# Shaping a nanobody interface against an AsnC/Lrp domain protein

The target was a Burkholderiales protein annotated as a transcription regulator with an AsnC/Lrp ligand binding domain. The sequence used may represent one domain of it.

Target: MITPNKFISFDQSVLAKLPALQIDKKTIGIHDLYMTVSGEFENIDEFIYALDVLYILNEVNVDFDLRTVTYVD

Starting nanobody: EVQLVESGGGLVQPGGSLTLSCAASGFTFSSNGMAWYRQAPGKKRELVAGITSGGSTQYMDSVKGRFTISRDNAKNSVYLQMNSLRAEDTAVYYCARAHYLQSTDEWVVLSWGQGTLVTVSS

Co-folded model of the target and the binder:
């Protein structure tokens, strides 16, 4: 059962994990990124949510055809 | 707060030995790969040795047989035993949290330490 406090905690937990998506590589495939950082996330849905946050914030560019992530300078 | 703290660097004569240590915190050490990189003045930082979470090791060619990477998951530490040191091994050595990607046959670094200087000189 999920309460309103657990929804807020989930969003804050994901925001606290955004630094885990930082790597020392300019461009990486989305699958390779997940395999690199998956130990920091409970599941792929949490990873995708965190990646979406970075995308909305313009911290990354995503090439949907190539399925790659490129970090914005 | 990921912290990687290197120690054990110093001045050593050619043919000598040093052991580098790296104490890690701020992440689940046993589920992460670790690596040592080095950077000589004016050169690119290069992988020296890597060790996966499962214990598999890789070495650059010039250090094979002389250097040994190891990890102690109980102490959250990774080590580099350096034997038969040469002048060309002079560099700043960096501990890194790193993941080996089989798909690209490369290591991806997630976190760097501050480095420890190794000088091999007469």
């Amino acid at each position: 059962m999920i309460t309103p406090n657990k929804f807020i905690s989930f969003d804050q937990s994901v925001l606290a994990k955004l630094p885990a998506l930082q790597i020392d590589k300019k461009t990486i495939g989305i699958h390779d990124l997940y395999m690199t950082v998956s130990g920091e996330f409970e599941n792929i849905d949490e990873f995708i949510y965190a990646l979406d946050v970075l995308y909305i914030l313009n911290e990354v560019n995503v090439d949907f055809d190539l399925r790659t992530v490129t970090y914005v300078d | 707060e990921v912290q990687l703290v290197e120690s054990g660097g110093g001045l050593v004569q050619p043919g000598g030995s040093l052991t580098l240590s790296c104490a890690a915190s701020g992440f689940t050490f046993s589920s992460n790969g670790m690596a040592w990189y080095r950077q000589a003045p004016g050169k690119k930082r290069e992988l020296v040795a890597g060790i996966t979470s499962g214990g598999s090791t890789q070495y650059m060619d010039s250090v094979k047989g002389r250097f040994t990477i190891s990890r102690d998951n109980a102490k959250n530490s990774v080590y580099l035993q350096m034997n038969s040191l040469r002048a060309e091994d002079t560099a700043v050595y960096y501990c890194a949290r790193a993941h080996y990607l089989q798909s690209t046959d490369e290591w991806v670094v997630l976190s760097w330490g501050q480095g420890t200087l190794v000088t091999v000189s007469s």

Nothing was tested at the bench: the structures and all effects on binding were computed. Numbering runs sequentially along each chain and follows no antibody scheme.

The site combined a loop, bearing target I23, D24 and K25, with a helical surface bearing target D32, M35, T36 and E40. The nanobody met it mainly through CDR3, its third complementarity-determining region, while its framework residue W112 hydrogen-bonded to target D24. Each design was made from the best one so far, called the incumbent. Residues below belong to the binder unless marked as the target's.

## The contacts along the target's helical surface

Binding was evaluated for N32→S, R97→E, H99→D and L110→R, which together were predicted to hurt it badly. R97 had formed a salt bridge with target E40, which N32 only grazed. H99 had hydrogen-bonded to the backbone of target M35, and L110 had rested against target I23 and T36. The variant could not be placed reliably, but two new carboxylates facing an acidic surface plausibly caused repulsion.

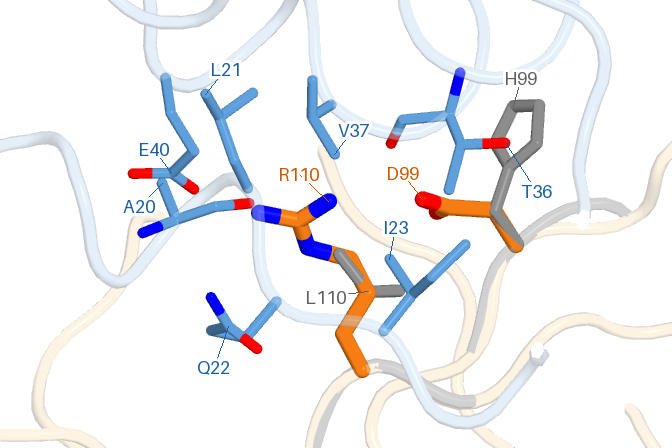
L110→R and H99→D are laid onto the incumbent's pose near target I23, T36 and E40, with old side chains gray, new ones orange and target residues blue. Only one of the repeated predictions is pictured each time, with dashes for its possible hydrogen bonds; the text goes by what most predictions agree on, which may be fewer bonds.

Under S103→H, the predicted affinity moved sharply downward. The serine had hydrogen-bonded to target D32. Histidine can also donate such a bond, and with no dependable model of the new complex, the contacts left the loss unexplained.

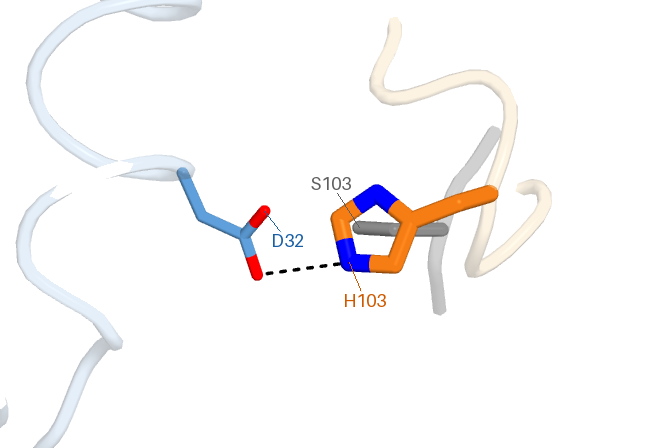
S103→H is shown beside target D32.

Carrying F27→T, R97→K, H99→F and E106→Y, the binder formed a modelled interaction far weaker than the incumbent's. F27 had only brushed target E40, and lysine kept the charge at 97. Phenylalanine, however, could not supply the hydrogen bond of H99, nor tyrosine the salt bridge from E106 to target K25. Either loss may have mattered, though no trustworthy structure emerged.

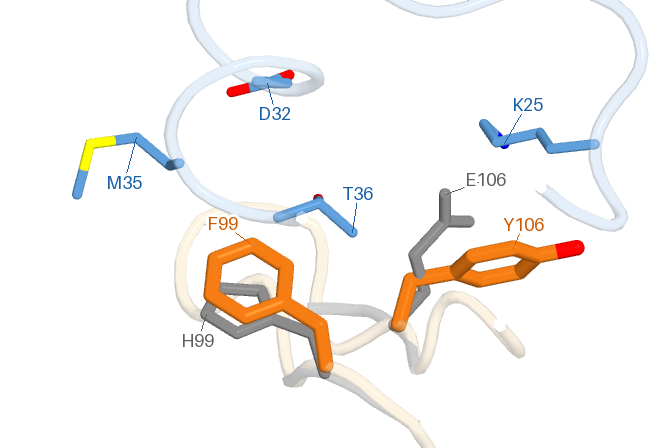
H99→F and E106→Y are overlaid on the incumbent's pose near target K25, D32, M35 and T36.

With H99→I alone, predicted binding came out much weaker than for the incumbent. H99 had lain against target M35 and T36 while bonding to the backbone of the former. Isoleucine offers bulk without a polar group, so although its placement was uncertain, the result suggested a need for the ring's shape or its hydrogen bond.

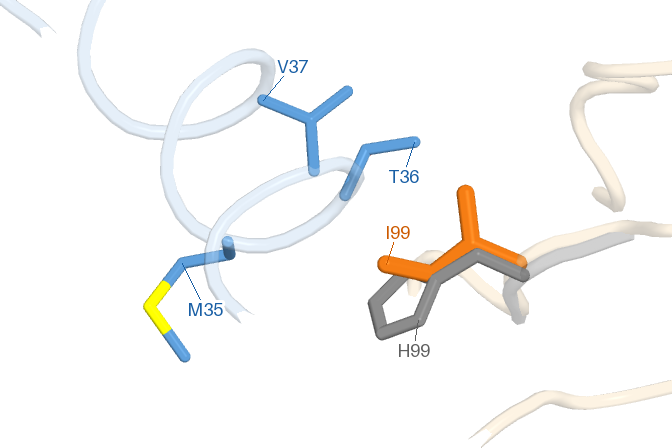
H99→I is overlaid on the incumbent's pose beside target M35, T36 and V37.

Binding was evaluated for S53→D with S103→H, a pair predicted to help it, and this design became the incumbent. H103 hydrogen-bonded to target D32 as the serine had, while position 53, in CDR2, made no stable target contact before or after. Since S103→H alone had fared so poorly, D53 evidently made the difference in that background, for reasons the contacts did not reveal. The effect of a change can depend on what accompanies it.

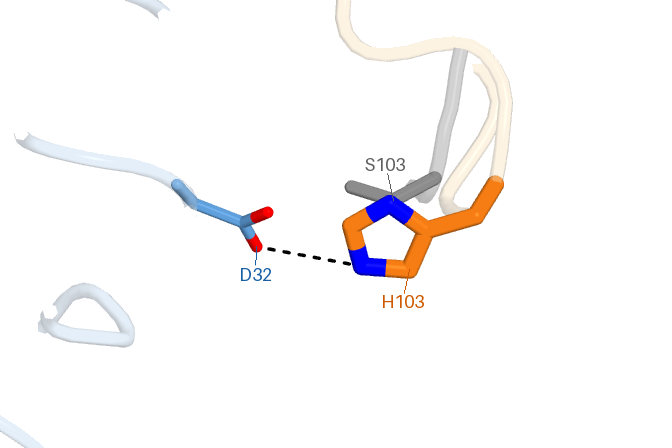
S103→H is drawn with target D32.

## The CDR3 stretch beside the target's loop

Under H103→R and V109→N, the computed affinity fell steeply, and no clear binding arrangement remained. H103 had bonded to target D32, while V109 had rested against target D24 and shared a backbone-to-backbone hydrogen bond with it. Arginine may have been too long, or asparagine a poor substitute for valine's compact, nonpolar shape.

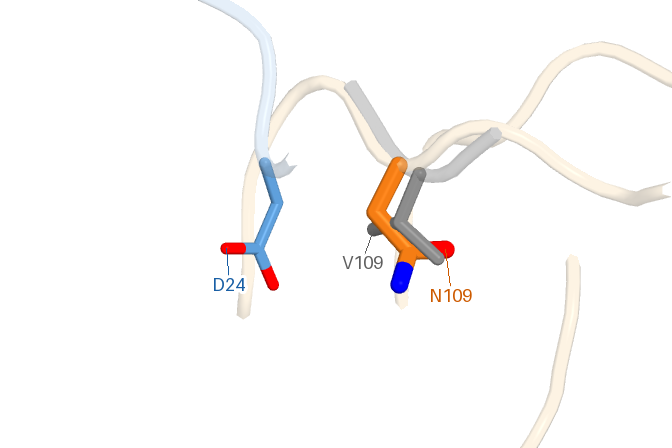
V109→N is shown next to target D24.

Carrying E106→W and V109→K, the binder was predicted to hold the target far more weakly than the incumbent did. Tryptophan removed the charge that had paired with target K25. Lysine might seem a natural partner for target D24, but it replaced a valine already nestled there, and no reliable model supported a new salt bridge.

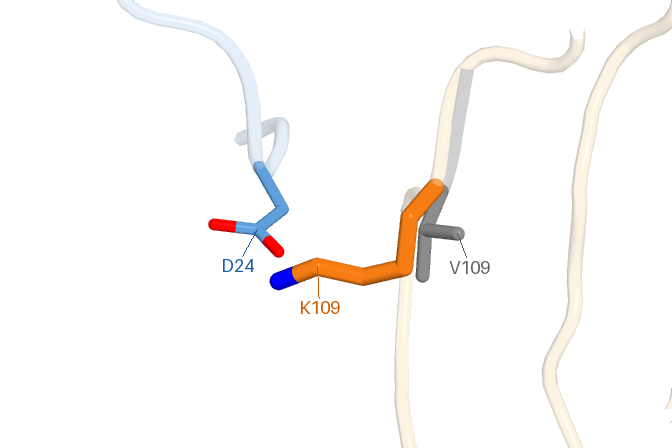
V109→K is laid onto the incumbent's pose beside target D24.

With L110→Q, predicted binding came out stronger than for the incumbent, and the change was carried forward. Leucine had made nonpolar contact with target I23 and T36. Glutamine gave up the first, stayed against target T36 and added a hydrogen bond to its backbone. This spot apparently rewarded a side chain whose polar tip could reach the target's main chain.

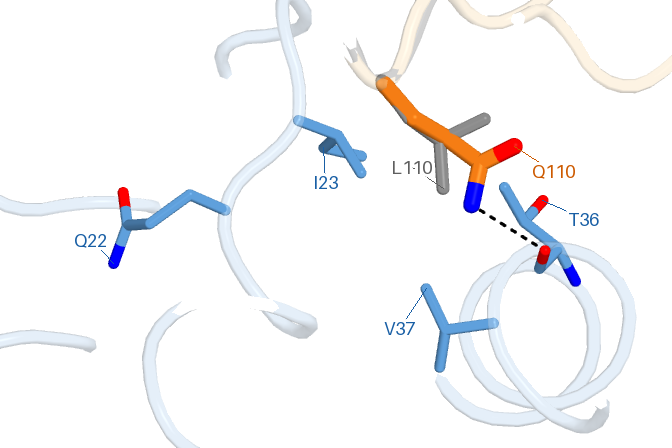
L110→Q is shown among target Q22, I23, T36 and V37.

Binding was evaluated for F27→L, R97→H, V108→L and V109→F, which were predicted to damage it severely. F27 had been marginal to the interface, but V108 had fitted against target I23, I28 and T36, and V109 against target D24. Enlarging both valines may have crowded these contacts, and a short, mostly neutral histidine was unlikely to keep the salt bridge to target E40. The new geometry was too uncertain to separate these causes.

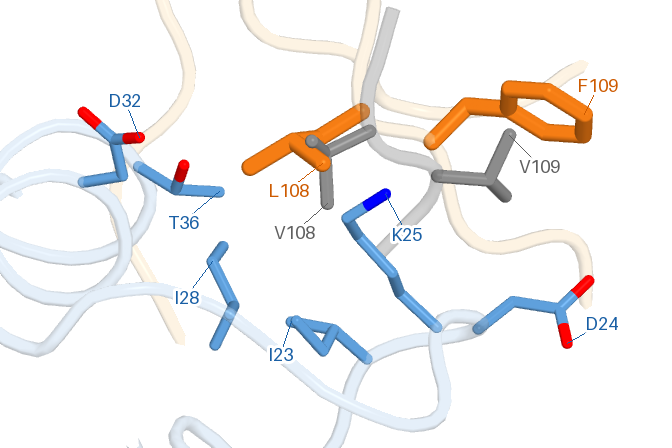
V108→L and V109→F are overlaid on the incumbent's pose near target I23, D24, I28 and T36.

## The middle of CDR3 and its flanks

Under Q102→E, the predicted affinity hardly moved, and the incumbent stayed. Neither side chain held a steady contact with the target, which probably explained why the added charge was tolerated. Elsewhere W112 settled against target D24, without evident benefit.

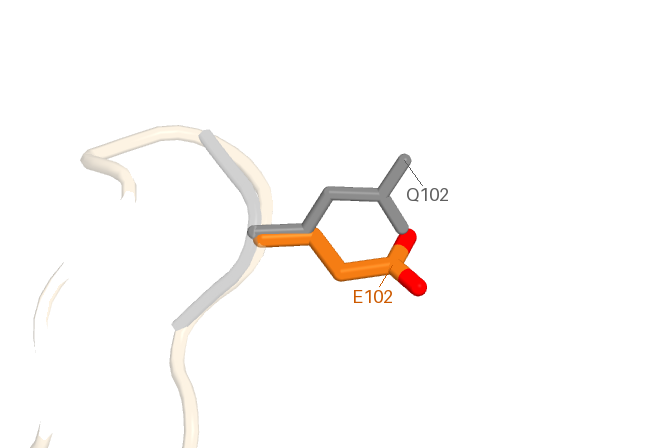
Q102→E is shown with no target residue near enough to draw.

Carrying L101→K and E106→W, the binder formed a computed interaction much weaker than the incumbent's, with no well-defined pose. L101 had leaned on target D32, and E106 had paired with target K25. Any attraction between the new lysine and that aspartate seemingly failed to make up for what was removed.

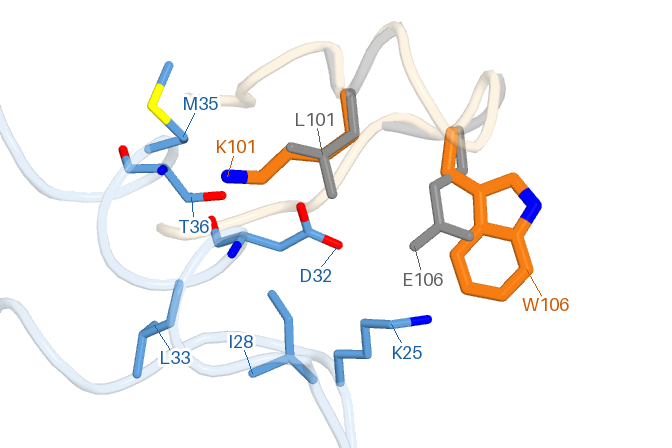
L101→K and E106→W are laid onto the incumbent's pose near target K25, I28 and D32.

With V109→Y, modelled binding came out far weaker than for the incumbent. Tyrosine has the same backbone atoms that valine used to bond with target D24, yet the complex could no longer be placed with confidence. Valine branches close to the main chain and favors an extended conformation, so it may have helped hold that bond in position.

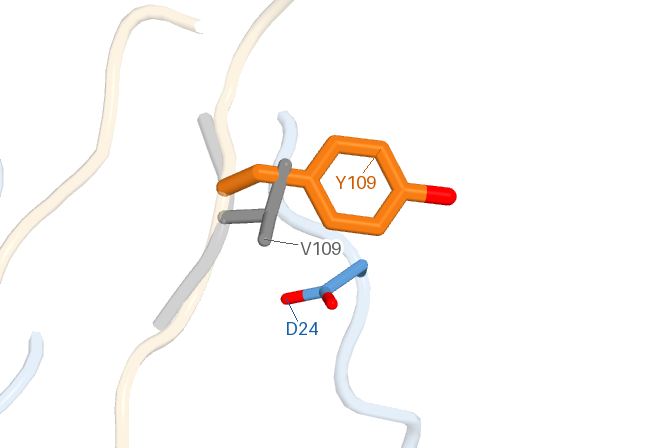
V109→Y is drawn beside target D24.

Binding was evaluated for V109→E, which was predicted to hurt it greatly. The change put a carboxylate where valine had touched target D24, and it yielded no reliable structure. Repulsion was possible, but neutral tyrosine had also fared badly, so the loss of valine's shape accounted better for both results.

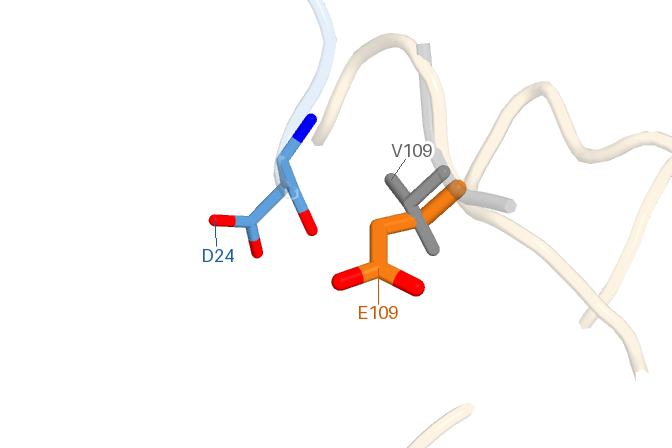
V109→E is overlaid on the incumbent's pose next to target D24.

Under L101→R and V109→L, the expected affinity dropped a long way. The original residues had lain against target D32 and D24, respectively, and the new contacts could not be established. Leucine kept position 109 nonpolar but moved its branch outward. That fitted the argument from shape, although the arginine could equally have been responsible.

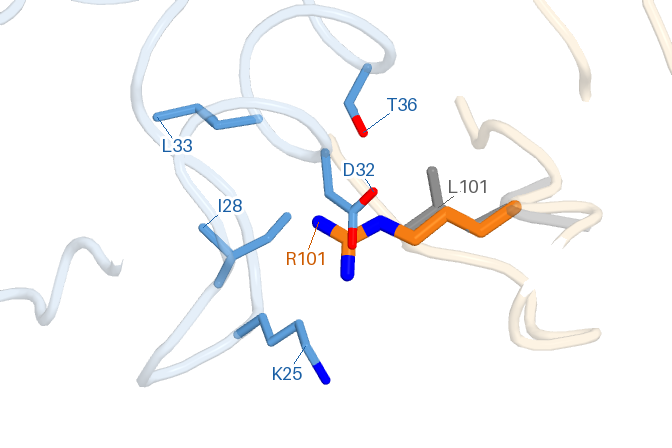
L101→R is laid onto the incumbent's pose near target K25, I28, D32 and T36.

Carrying H103→K, the binder made a far weaker predicted interaction than the incumbent. Histidine had hydrogen-bonded to target D32, whereas the lysine variant had no dependable pose. A positive charge near that aspartate was evidently insufficient, perhaps because a long, flexible chain positioned its donor less well.

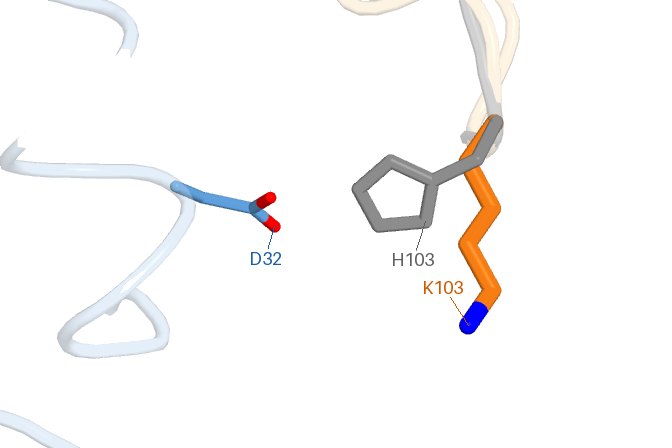
H103→K is overlaid on the incumbent's pose beside target D32.

With L101→I, H103→Q, E106→D and V109→I, computed binding came out much weaker than for the incumbent. Each change preserved some of the original chemistry, yet together they altered both partners of target D32 and those of target K25 and D24. No convincing complex resulted, which suggested that reach and shape mattered as well as chemical class.

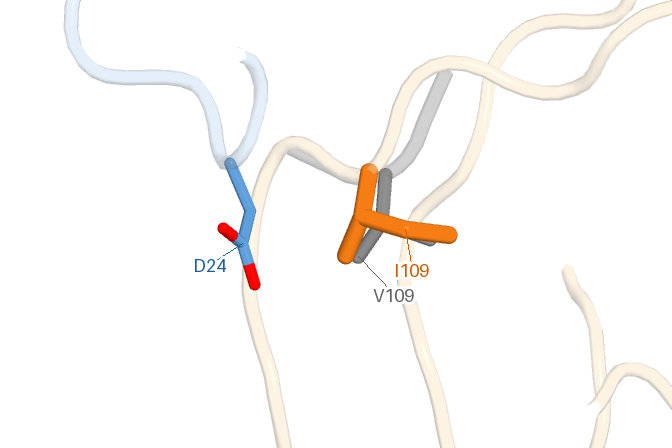
V109→I is shown with target D24.

Binding was evaluated for L101→Y and E106→D, which were predicted to weaken it severely. Tyrosine added bulk where leucine had met target D32, and aspartate shortened the acidic partner of target K25 by one carbon. Either could have spoiled the fit, and the uncertain structure did not distinguish them.

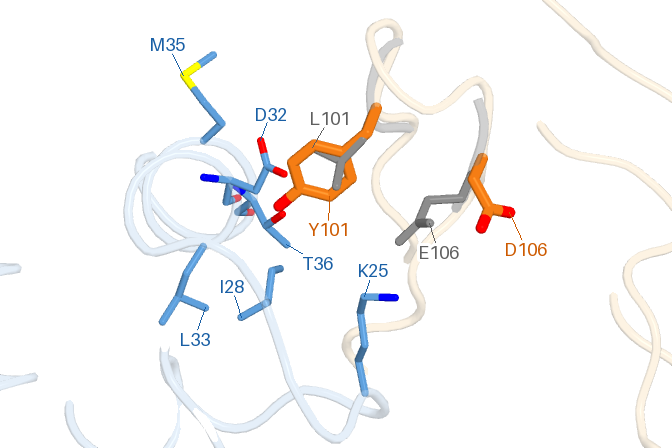
L101→Y and E106→D are laid onto the incumbent's pose near target K25, D32 and M35.

## CDR3 from position 102 to position 110

Under Q102→E, T104→S, D105→G and Q110→R, the predicted affinity moved upward, and all four changes entered the incumbent. Positions 102, 104 and 105 had no lasting target contact before or after. R110 kept glutamine's contacts with target T36, added a hydrogen bond to the backbone of target A20, lay against target V37 and formed a salt bridge with target E40. W112 also gained contact with target D24.

Arginine's long chain and charged, hydrogen-bonding tip made it the likeliest contributor, but no design isolated it. It had also appeared in the very first design, where it had not offset the accompanying changes.

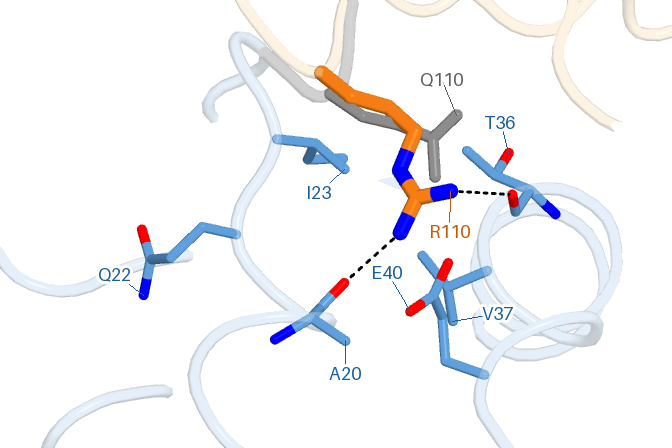
Q110→R is shown among target A20, T36, V37 and E40.

Carrying H103→S and R110→I, the binder formed a modelled interaction far weaker than the incumbent's and could not be positioned reliably. Isoleucine could make neither the hydrogen bonds to target A20 and T36 nor the salt bridge to target E40. Serine removed a ring that by then both bonded to and rested on target D32. Both losses may have contributed.

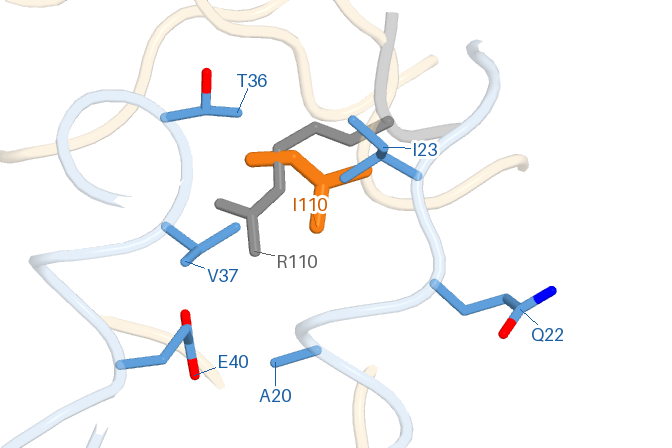
R110→I is drawn with target A20, T36, V37 and E40.

## The interface as a whole

The best design carried S53→D, Q102→E, S103→H, T104→S, D105→G and L110→R, the last reached by way of glutamine. It was predicted to bind far better than the starting nanobody, and its interface was modelled with confidence.

Final nanobody: EVQLVESGGGLVQPGGSLTLSCAASGFTFSSNGMAWYRQAPGKKRELVAGITDGGSTQYMDSVKGRFTISRDNAKNSVYLQMNSLRAEDTAVYYCARAHYLEHSGEWVVRSWGQGTLVTVSS

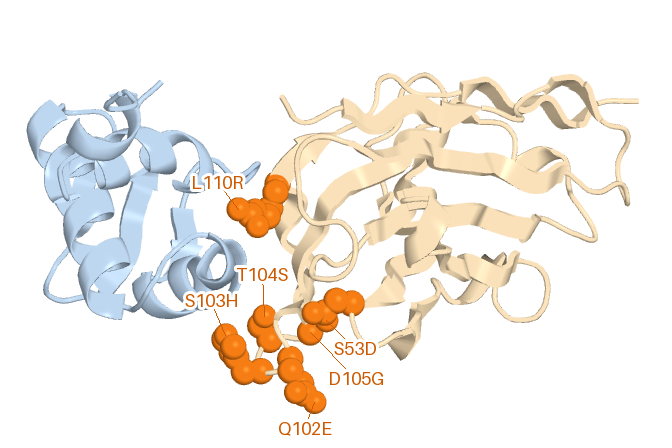
The whole final complex is shown with the target pale blue, the binder pale orange and the side chains that differ from the start as orange spheres.

The predictions favored a CDR3 that spanned the target's loop and helical surface with closely fitted side chains. On the helical side, they favored arginines at 97 and 110 facing target E40, with the one at 110 also bonding to the target's backbone. They favored histidine at 99 against target M35 and T36, and leucine at 101 and histidine at 103 against target D32, although H103 did well only alongside D53. Toward the loop, they favored glutamate at 106 for target K25, a small nonpolar residue at 108 against target I23, and V109 and W112 at target D24. Support for several of these came only from contacts or combined changes, and W112 was never varied.

The predictions most directly disfavored isoleucine at 99, lysine at 103, and tyrosine or glutamate at 109. Every design that replaced R97, L101, E106 or V109 also fared much worse, even with similar residues. The room for variation lay at 102, 104 and 105, away from steady contact, and at 110, where a longer polar side chain was modelled to reach more of the target.